Nanobody design against probable cold shock protein A

The target was a bacterial protein, probable cold shock protein A.

Target sequence: MQQGIVKWFNAEKGFGFISPDDGSADIFVHYTEIVGSGFRTLEEDQRVEFEVGRSAKGLQAQRVTLLGA

Starting nanobody, numbered sequentially along the chain: QVQLVESGGGLVQPGGSLRLSCAASGSITDDYIYGWYRQAPGKQRELVAHIYSETKTKYADSVKGRFTISRDNAKNTVYLQMNSLKPEDTAVYYCNEQDVSGGWFSYDGSGDNTSWGQGTQVTVSS

Predicted structure:
């Protein structure tokens, strides 16, 4: 699990990017990987915990969890 | 798949400007991420810019402040305005479209969820 800050997220289209704390390249996040029930969304500057998934189609942040205040 | 056609390349002197166009046969939507890539002789293809929406863009460090990516949804066209051109900008420039509705994204454009144009040559030489 890595930590990062939500750089931006478009709630209408359901995707955005996370800036990892380690300074690595921004990582794509799709709403289907946000942990929770109901409407899955993120807001700019929220802290998150996540894993990096890899496939032939590229990268995604996986199991994205909002960290407490 | 959407057909992508690049235009606007050519020969230009250092310090000059060019605007590249990428005409898409389908509608431009936020479900797709559009980008410009370039490949110089003997080098790997590299990202130049992505446009995620009208207000969200990303640039390679080597082109920041000189290049601007934009889109005109009414014309189904993505543009790359290239200013202050340098000899190291010489390359074939490719337009790329990625379908991100499946949840994956590739900075290098290598995924099977992508479409590429045929390229347009940009040559910066005195």
């Amino acid at each position: 699990m890595q930590q990062g800050i939500v750089k931006w997220f478009n709630a209408e289209k359901g995707f955005g990017f996370i800036s990892p704390d380690d300074g690595s390249a921004d990582i794509f996040v799709h709403y289907t990987e946000i942990v929770g029930s109901g409407f899955r969304t993120l807001e700019e500057d929220q802290r998150v915990e996540f894993e990096v998934g890899r496939s032939a189609k590229g990268l995604q942040a996986q199991r994205v969890t909002l960290l407490g205040a | 798949q959407v057909q992508l056609v690049e235009s606007g390349g050519g020969l230009v002197q250092p310090g000059g400007s060019l605007r590249l166009s990428c005409a898409a046969s389908g509608s431009i939507t936020d479900d797709y991420i559009y980008g410009w890539y370039r490949q110089a002789p003997g080098k790997q293809r590299e990202l130049v810019a992505h446009i995620y929406s009208e207000t969200k863009t990303k640039y390679a460090d080597s082109v920041k402040g000189r290049f601007t990516i934009s889109r005109d949804n009414a014309k189904n066209t993505v543009y790359l305005q290239m200013n202050s051109l340098k000899p190291e900008d010489t390359a074939v420039y490719y337009c790329n479209e990625q379908d991100v509705s499946g949840g994956w994204f590739s900075y290098d454009g290598s995924g099977d969820n992508t479409s590429w144009g045929q390229g347009t040559q940009v040559t910066v030489s005195s």

All structures and effects on binding were computed, and none was measured.

Round 1 paired V100L and G103Q in the binder's CDR3. Val100 had rested against the target's Phe15 and Phe28, and the Gly103 backbone had hydrogen-bonded to the target's Gln60. Per the run, the pair appeared to compromise predicted binding, and the starting design remained the current lead. The variant could not be placed reliably. Either larger side chain might have crowded the interface.

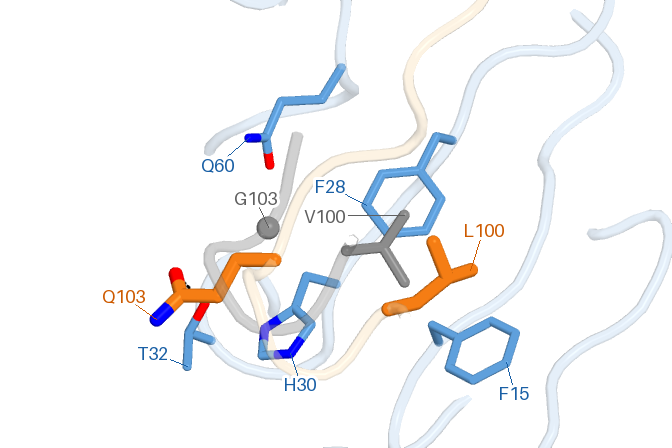
G103Q and V100L near the target's Phe15, Phe28 and Gln60, with old side chains gray, new ones orange and target residues blue. Here and below, any dashes link polar atoms that lie close in one sampled model; a bond that most other predictions lack is treated as absent in the text.

Round 2 combined W104F and S106L in CDR3. Trp104 had lain along the target's Gly53 to Ser55 and Lys57 to Gln60, while Ser106 only grazed Lys57 and Gly58. With these mutations, the binder was expected to bind less tightly, and both were dropped. No dependable pose emerged. Phenylalanine may have covered too little surface, though Leu106 could also have been responsible.

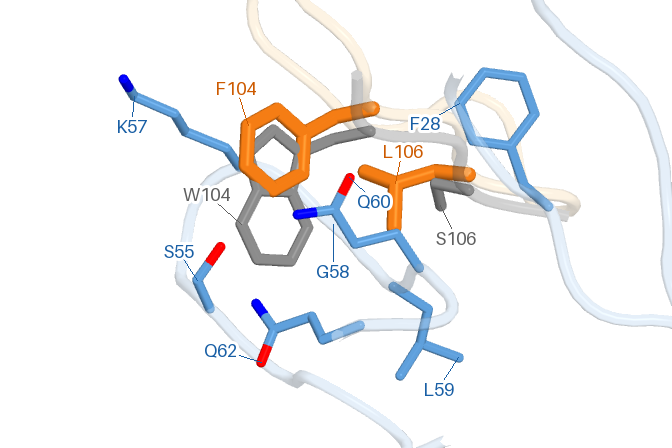
W104F and S106L with the target's Lys57, Gly58, Leu59 and Gln60.

Round 3 tested G103V alone, at the glycine bonded to the target's Gln60. Introducing it was predicted to lower binding sharply, so it was discarded. The binder's placement became uncertain. Glycine allows close approaches and backbone angles that branched valine does not, and the loop may have needed either.

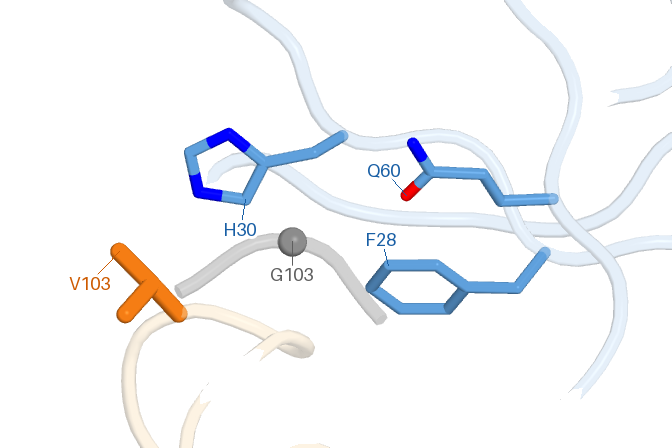
G103V with the target's Phe28, His30 and Gln60.

Round 4 tried G103L at the same backbone contact. The computed result was much weaker binding, and glycine stayed. Again there was no trustworthy pose. Leucine branches farther from the backbone than valine, so the likely problem was a lack of room for bulk in general.

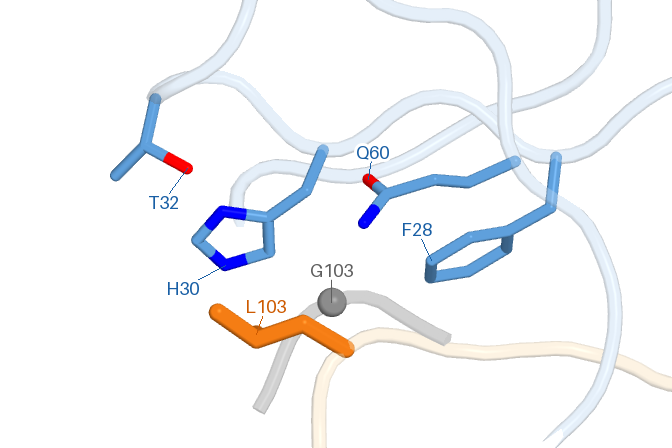
G103L with the target's Phe28, His30 and Gln60.

Round 5 made D112S in CDR3, where Asp112 had leaned on the target's Lys57 and formed a salt bridge with it. Per the run, the mutation appeared neutral for predicted binding, and it was not adopted. Ser112 made a backbone-to-backbone hydrogen bond with the target's Ala56, while the binder's Arg71 came near the like-charged target Lys13. The salt bridge seemed dispensable, or its loss was offset by the new bond.

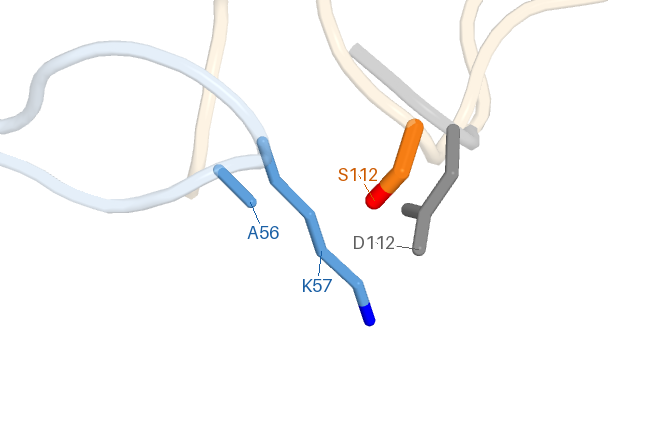
D112S with the target's Ala56 and Lys57.

Round 6 brought Y52F and T55D into CDR2. Tyr52 had sat against the target's Trp8 and Phe17, whereas Thr55 had no lasting contact. With the pair, the binder was expected to bind more tightly, and this became the current lead. Phe52 kept both aromatic partners, and Asp55 made no steady contact. The target's Lys13 gained a salt bridge from the binder's Asp30 and contact from Ser53, though Arg71 also drew close. Losing the hydroxyl may have suited the aromatic patch, or added negative charge may have suited nearby lysines, but neither mutation was tested alone.

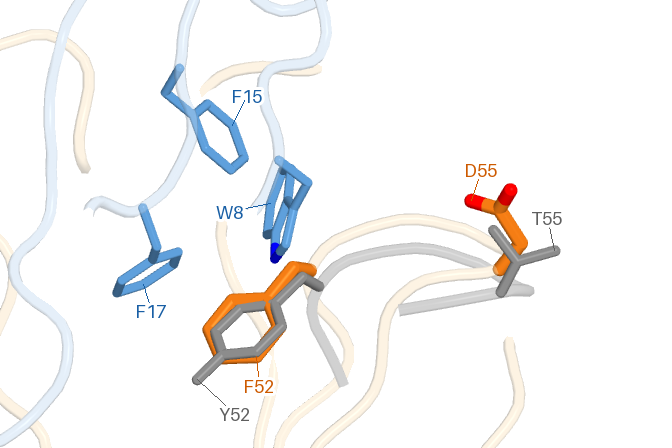
Y52F and T55D with the target's Trp8, Phe15 and Phe17.

Round 7 put V100N at the valine touching the target's Phe15 and Phe28. Introducing it was predicted to reduce binding greatly, and the current lead stood. The model found no convincing arrangement. A polar amide was probably a poor partner for rings that could not replace its hydrogen bonds to water.

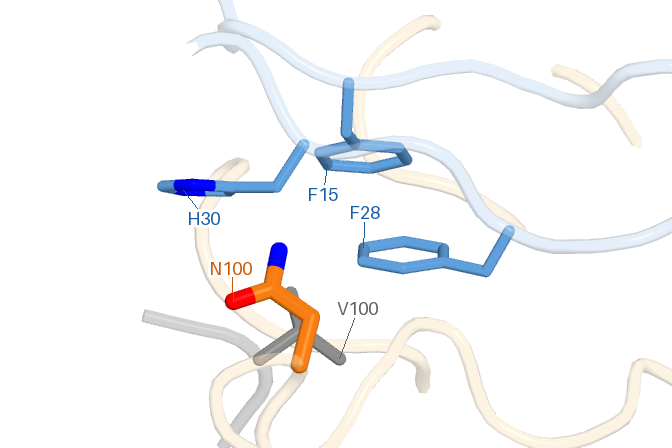
V100N, laid onto the earlier design's pose, with the target's Phe15, Phe28 and His30.

Round 8 made N113G, removing a CDR3 side chain that touched the target's Lys57. Computed binding was essentially unaltered, and the mutation was left behind. Gly113 had no stable contact. The binder's Asp112 traded its Lys57 salt bridge for packing and a backbone hydrogen bond with the target's Ala56, and Tyr107 reached the target's Phe17. This end of CDR3 seemed able to rearrange at little cost.

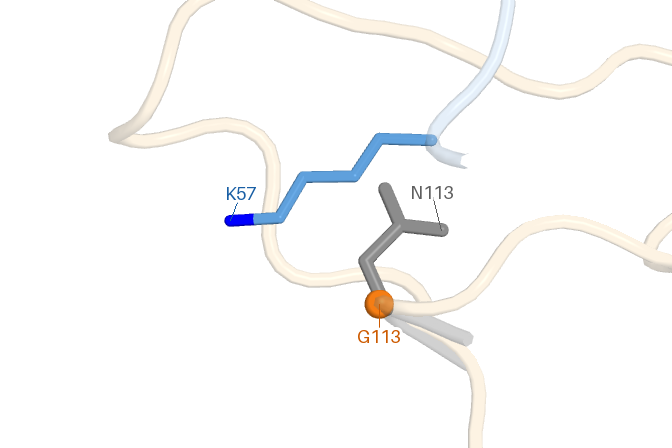
N113G with the target's Lys57.

Round 9 applied W104S to the tryptophan spanning the target's Gly53 to Gln60 segment. Per the run, it appeared to compromise predicted binding severely, and it was rejected. No reliable pose remained, probably because serine could not replace the indole's broad surface.

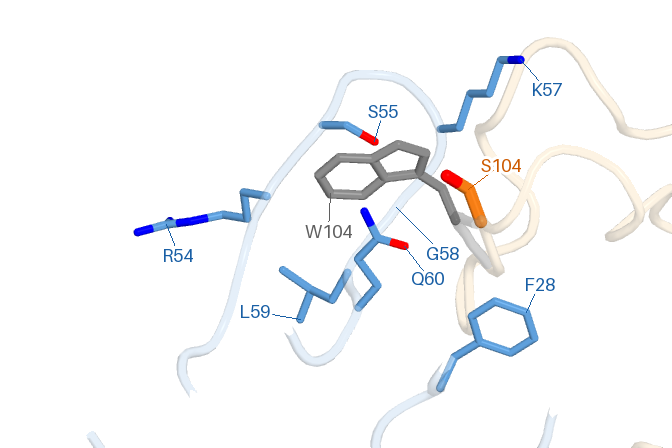
W104S with the target's Arg54, Ser55 and Lys57 to Gln60.

Round 10 tested F105Y in CDR3. Phe105 had nestled against the target's Phe17 and Phe28 and shared a backbone hydrogen bond with its Leu59. With tyrosine, the binder was expected to bind less tightly, so phenylalanine stayed. Tyr105 preserved those contacts, and only the binder's Ser53 lost touch with the target's Lys13. The contacts offered little explanation, although partly burying a hydroxyl may have been costly.

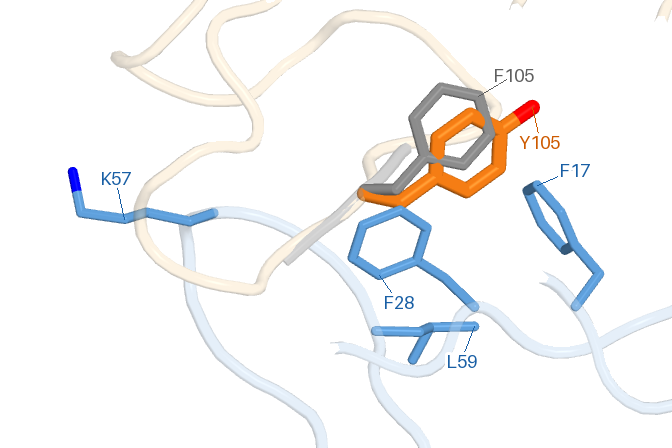
F105Y with the target's Phe17, Phe28 and Leu59.

Round 11 made I33M in CDR1, where Ile33 had pressed against the target's Phe15. Introducing it was predicted to lower binding substantially, and it was set aside. The complex could not be modelled with confidence. Methionine is also hydrophobic, which suggested that isoleucine's compact, branched shape mattered.

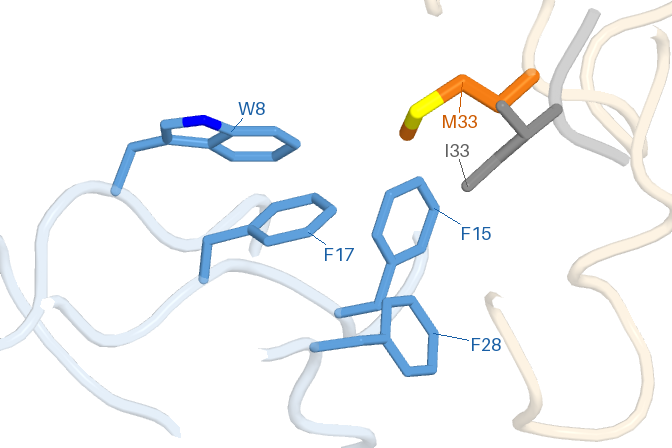
I33M with the target's Trp8, Phe15, Phe17 and Phe28.

Round 12 made K58S in CDR2. Lys58 had been near the target's Lys7 in the starting design but had no steady contact in the current lead. The computation gave tighter binding, and the variant became the current lead. Ser58 hydrogen-bonded to the target's Asp26. The binder's Ile33 and His50 reached the target's Phe17, while Phe52 left that ring and met Asn10. Ser53 and Arg71 of the binder moved away from the target's Lys13. The new bond and reduced positive charge plausibly allowed a better fit.

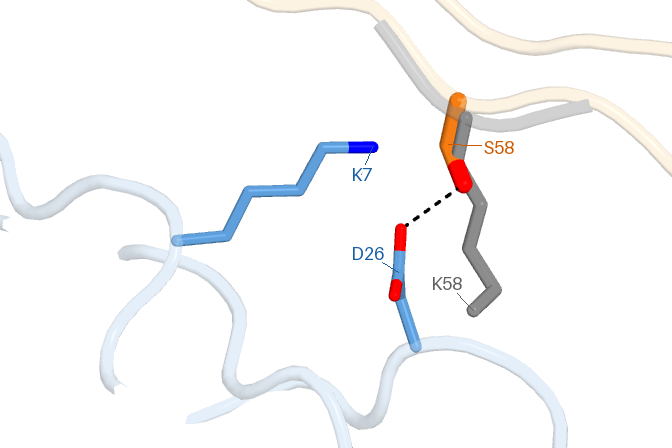
K58S, with the old binder laid onto the new pose, beside the target's Lys7 and Asp26.

Round 13 tried V100H, again opposite the target's Phe15 and Phe28. Per the run, it appeared to damage predicted binding badly, and valine was retained. The binding mode was left unresolved. Histidine, like asparagine, is more polar and differently shaped, consistent with a site suited to a small hydrophobic group.

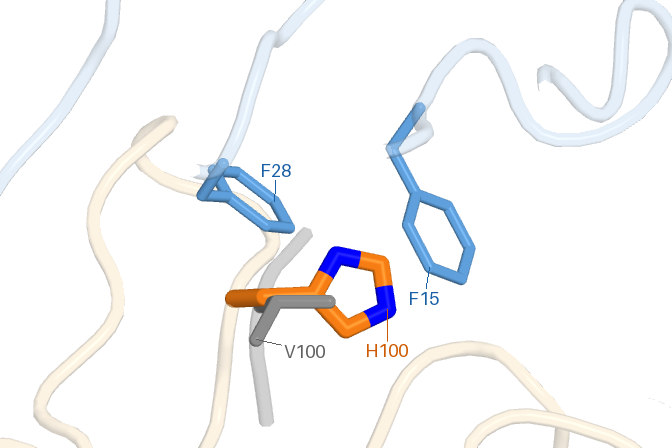
V100H with the target's Phe15 and Phe28.

Round 14 put W104T at the tryptophan lying along the target's Gly53 to Gln60 segment. With threonine, the binder was expected to bind less tightly, and the current lead was unchanged. Thr104 touched only the target's Lys57, whose backbone gained a hydrogen bond from the binder's Ser106. The backbone bonds from Gly103 to the target's Gln60 and from Phe105 to its Leu59 disappeared, suggesting that tryptophan also held its neighbours in position.

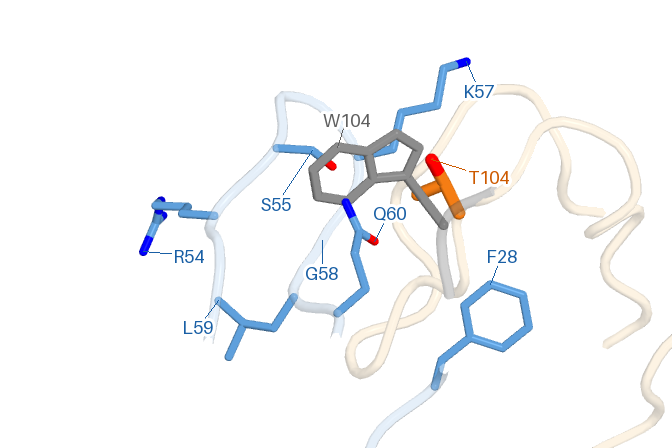
W104T with the target's Arg54, Ser55 and Lys57 to Gln60.

Round 15 made T114N at a CDR3 position without regular target contact. Introducing it was predicted to raise binding, and it joined the current lead. Asn114 likewise made no steady contact, although the binder's Ser58 now also packed against the target's Asp26. The contacts did not clearly explain the gain, which may have come indirectly through loop shape.

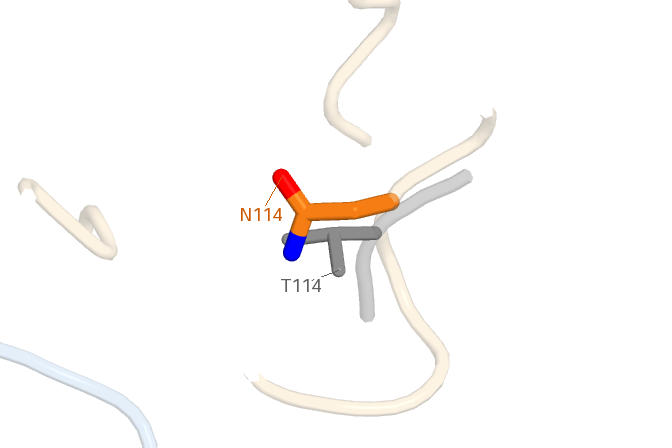
T114N, with no target residue close enough to be drawn.

Round 16 tested F52T, at a ring that by then touched the target's Trp8, Asn10 and Phe15. Computed binding was far weaker, so Phe52 stayed. Thr52 reached only Trp8. The binder's Glu54 gained packing and a hydrogen bond with the target's Asn10, and Tyr107 met its Asp26, while Ser58 lost its packing there. These polar contacts apparently could not make up for the ring.

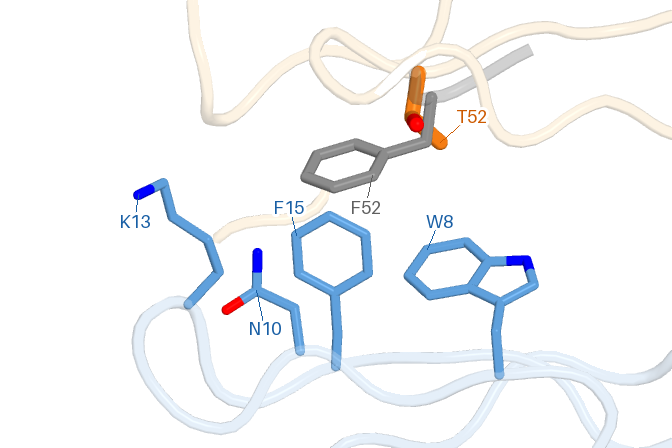
F52T with the target's Trp8, Asn10 and Phe15.

Round 17 tried W104R at the tryptophan covering the target's Lys57 and the surrounding segment. Per the run, it appeared to impair predicted binding heavily, and it was not kept. Arg104 touched only Lys57, setting two positive charges together, and the backbone bonds of Gly103 and Phe105 were lost again. Repulsion probably compounded the loss of the flat indole surface.

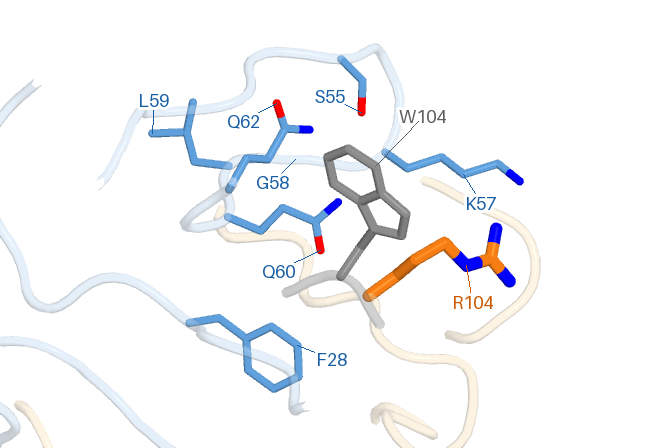
W104R with the target's Ser55 and Lys57 to Gln60.

The best design carried Y52F, T55D, K58S and T114N. Its predicted binding was far better than that of the starting design, with moderate confidence in the modelled interface.

Final sequence: QVQLVESGGGLVQPGGSLRLSCAASGSITDDYIYGWYRQAPGKQRELVAHIFSEDKTSYADSVKGRFTISRDNAKNTVYLQMNSLKPEDTAVYYCNEQDVSGGWFSYDGSGDNNSWGQGTQVTVSS

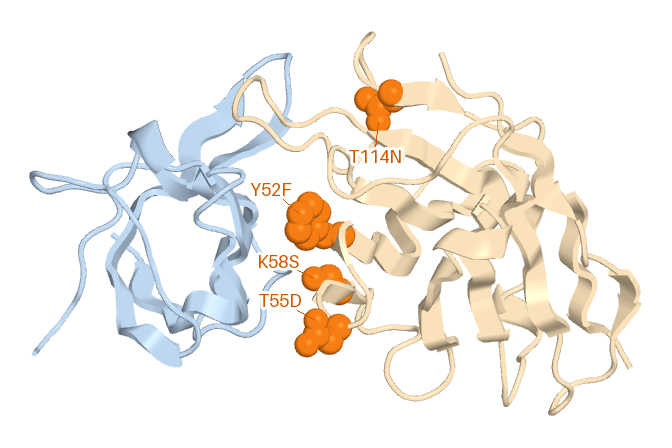
The whole final complex, with the target pale blue, the binder pale orange and side chains that differ from the start as orange spheres.

Overall, the predictions favored covering the target's aromatic patch of Trp8, Phe15, Phe17 and Phe28 with well-fitted hydrophobic side chains. On the binder, these were branched Ile33 and Val100 and aromatic Phe52 and Phe105. Along the target's Gly53 to Gln60 segment, they favored the broad ring of Trp104, with the neighbouring Gly103 and Phe105 making backbone hydrogen bonds. At the edge, a small polar residue at binder position 58 suited the target's Asp26. Binder positions 112 and 113 tolerated smaller residues, and Asn114 was favored for unclear reasons.

The predictions argued against bulk at binder position 103, polar residues at 100, methionine at 33, a hydroxyl on the ring at 105, and giving up the rings at 52 or 104. Positive charge near the target's Lys7 or Lys57 also appeared best avoided.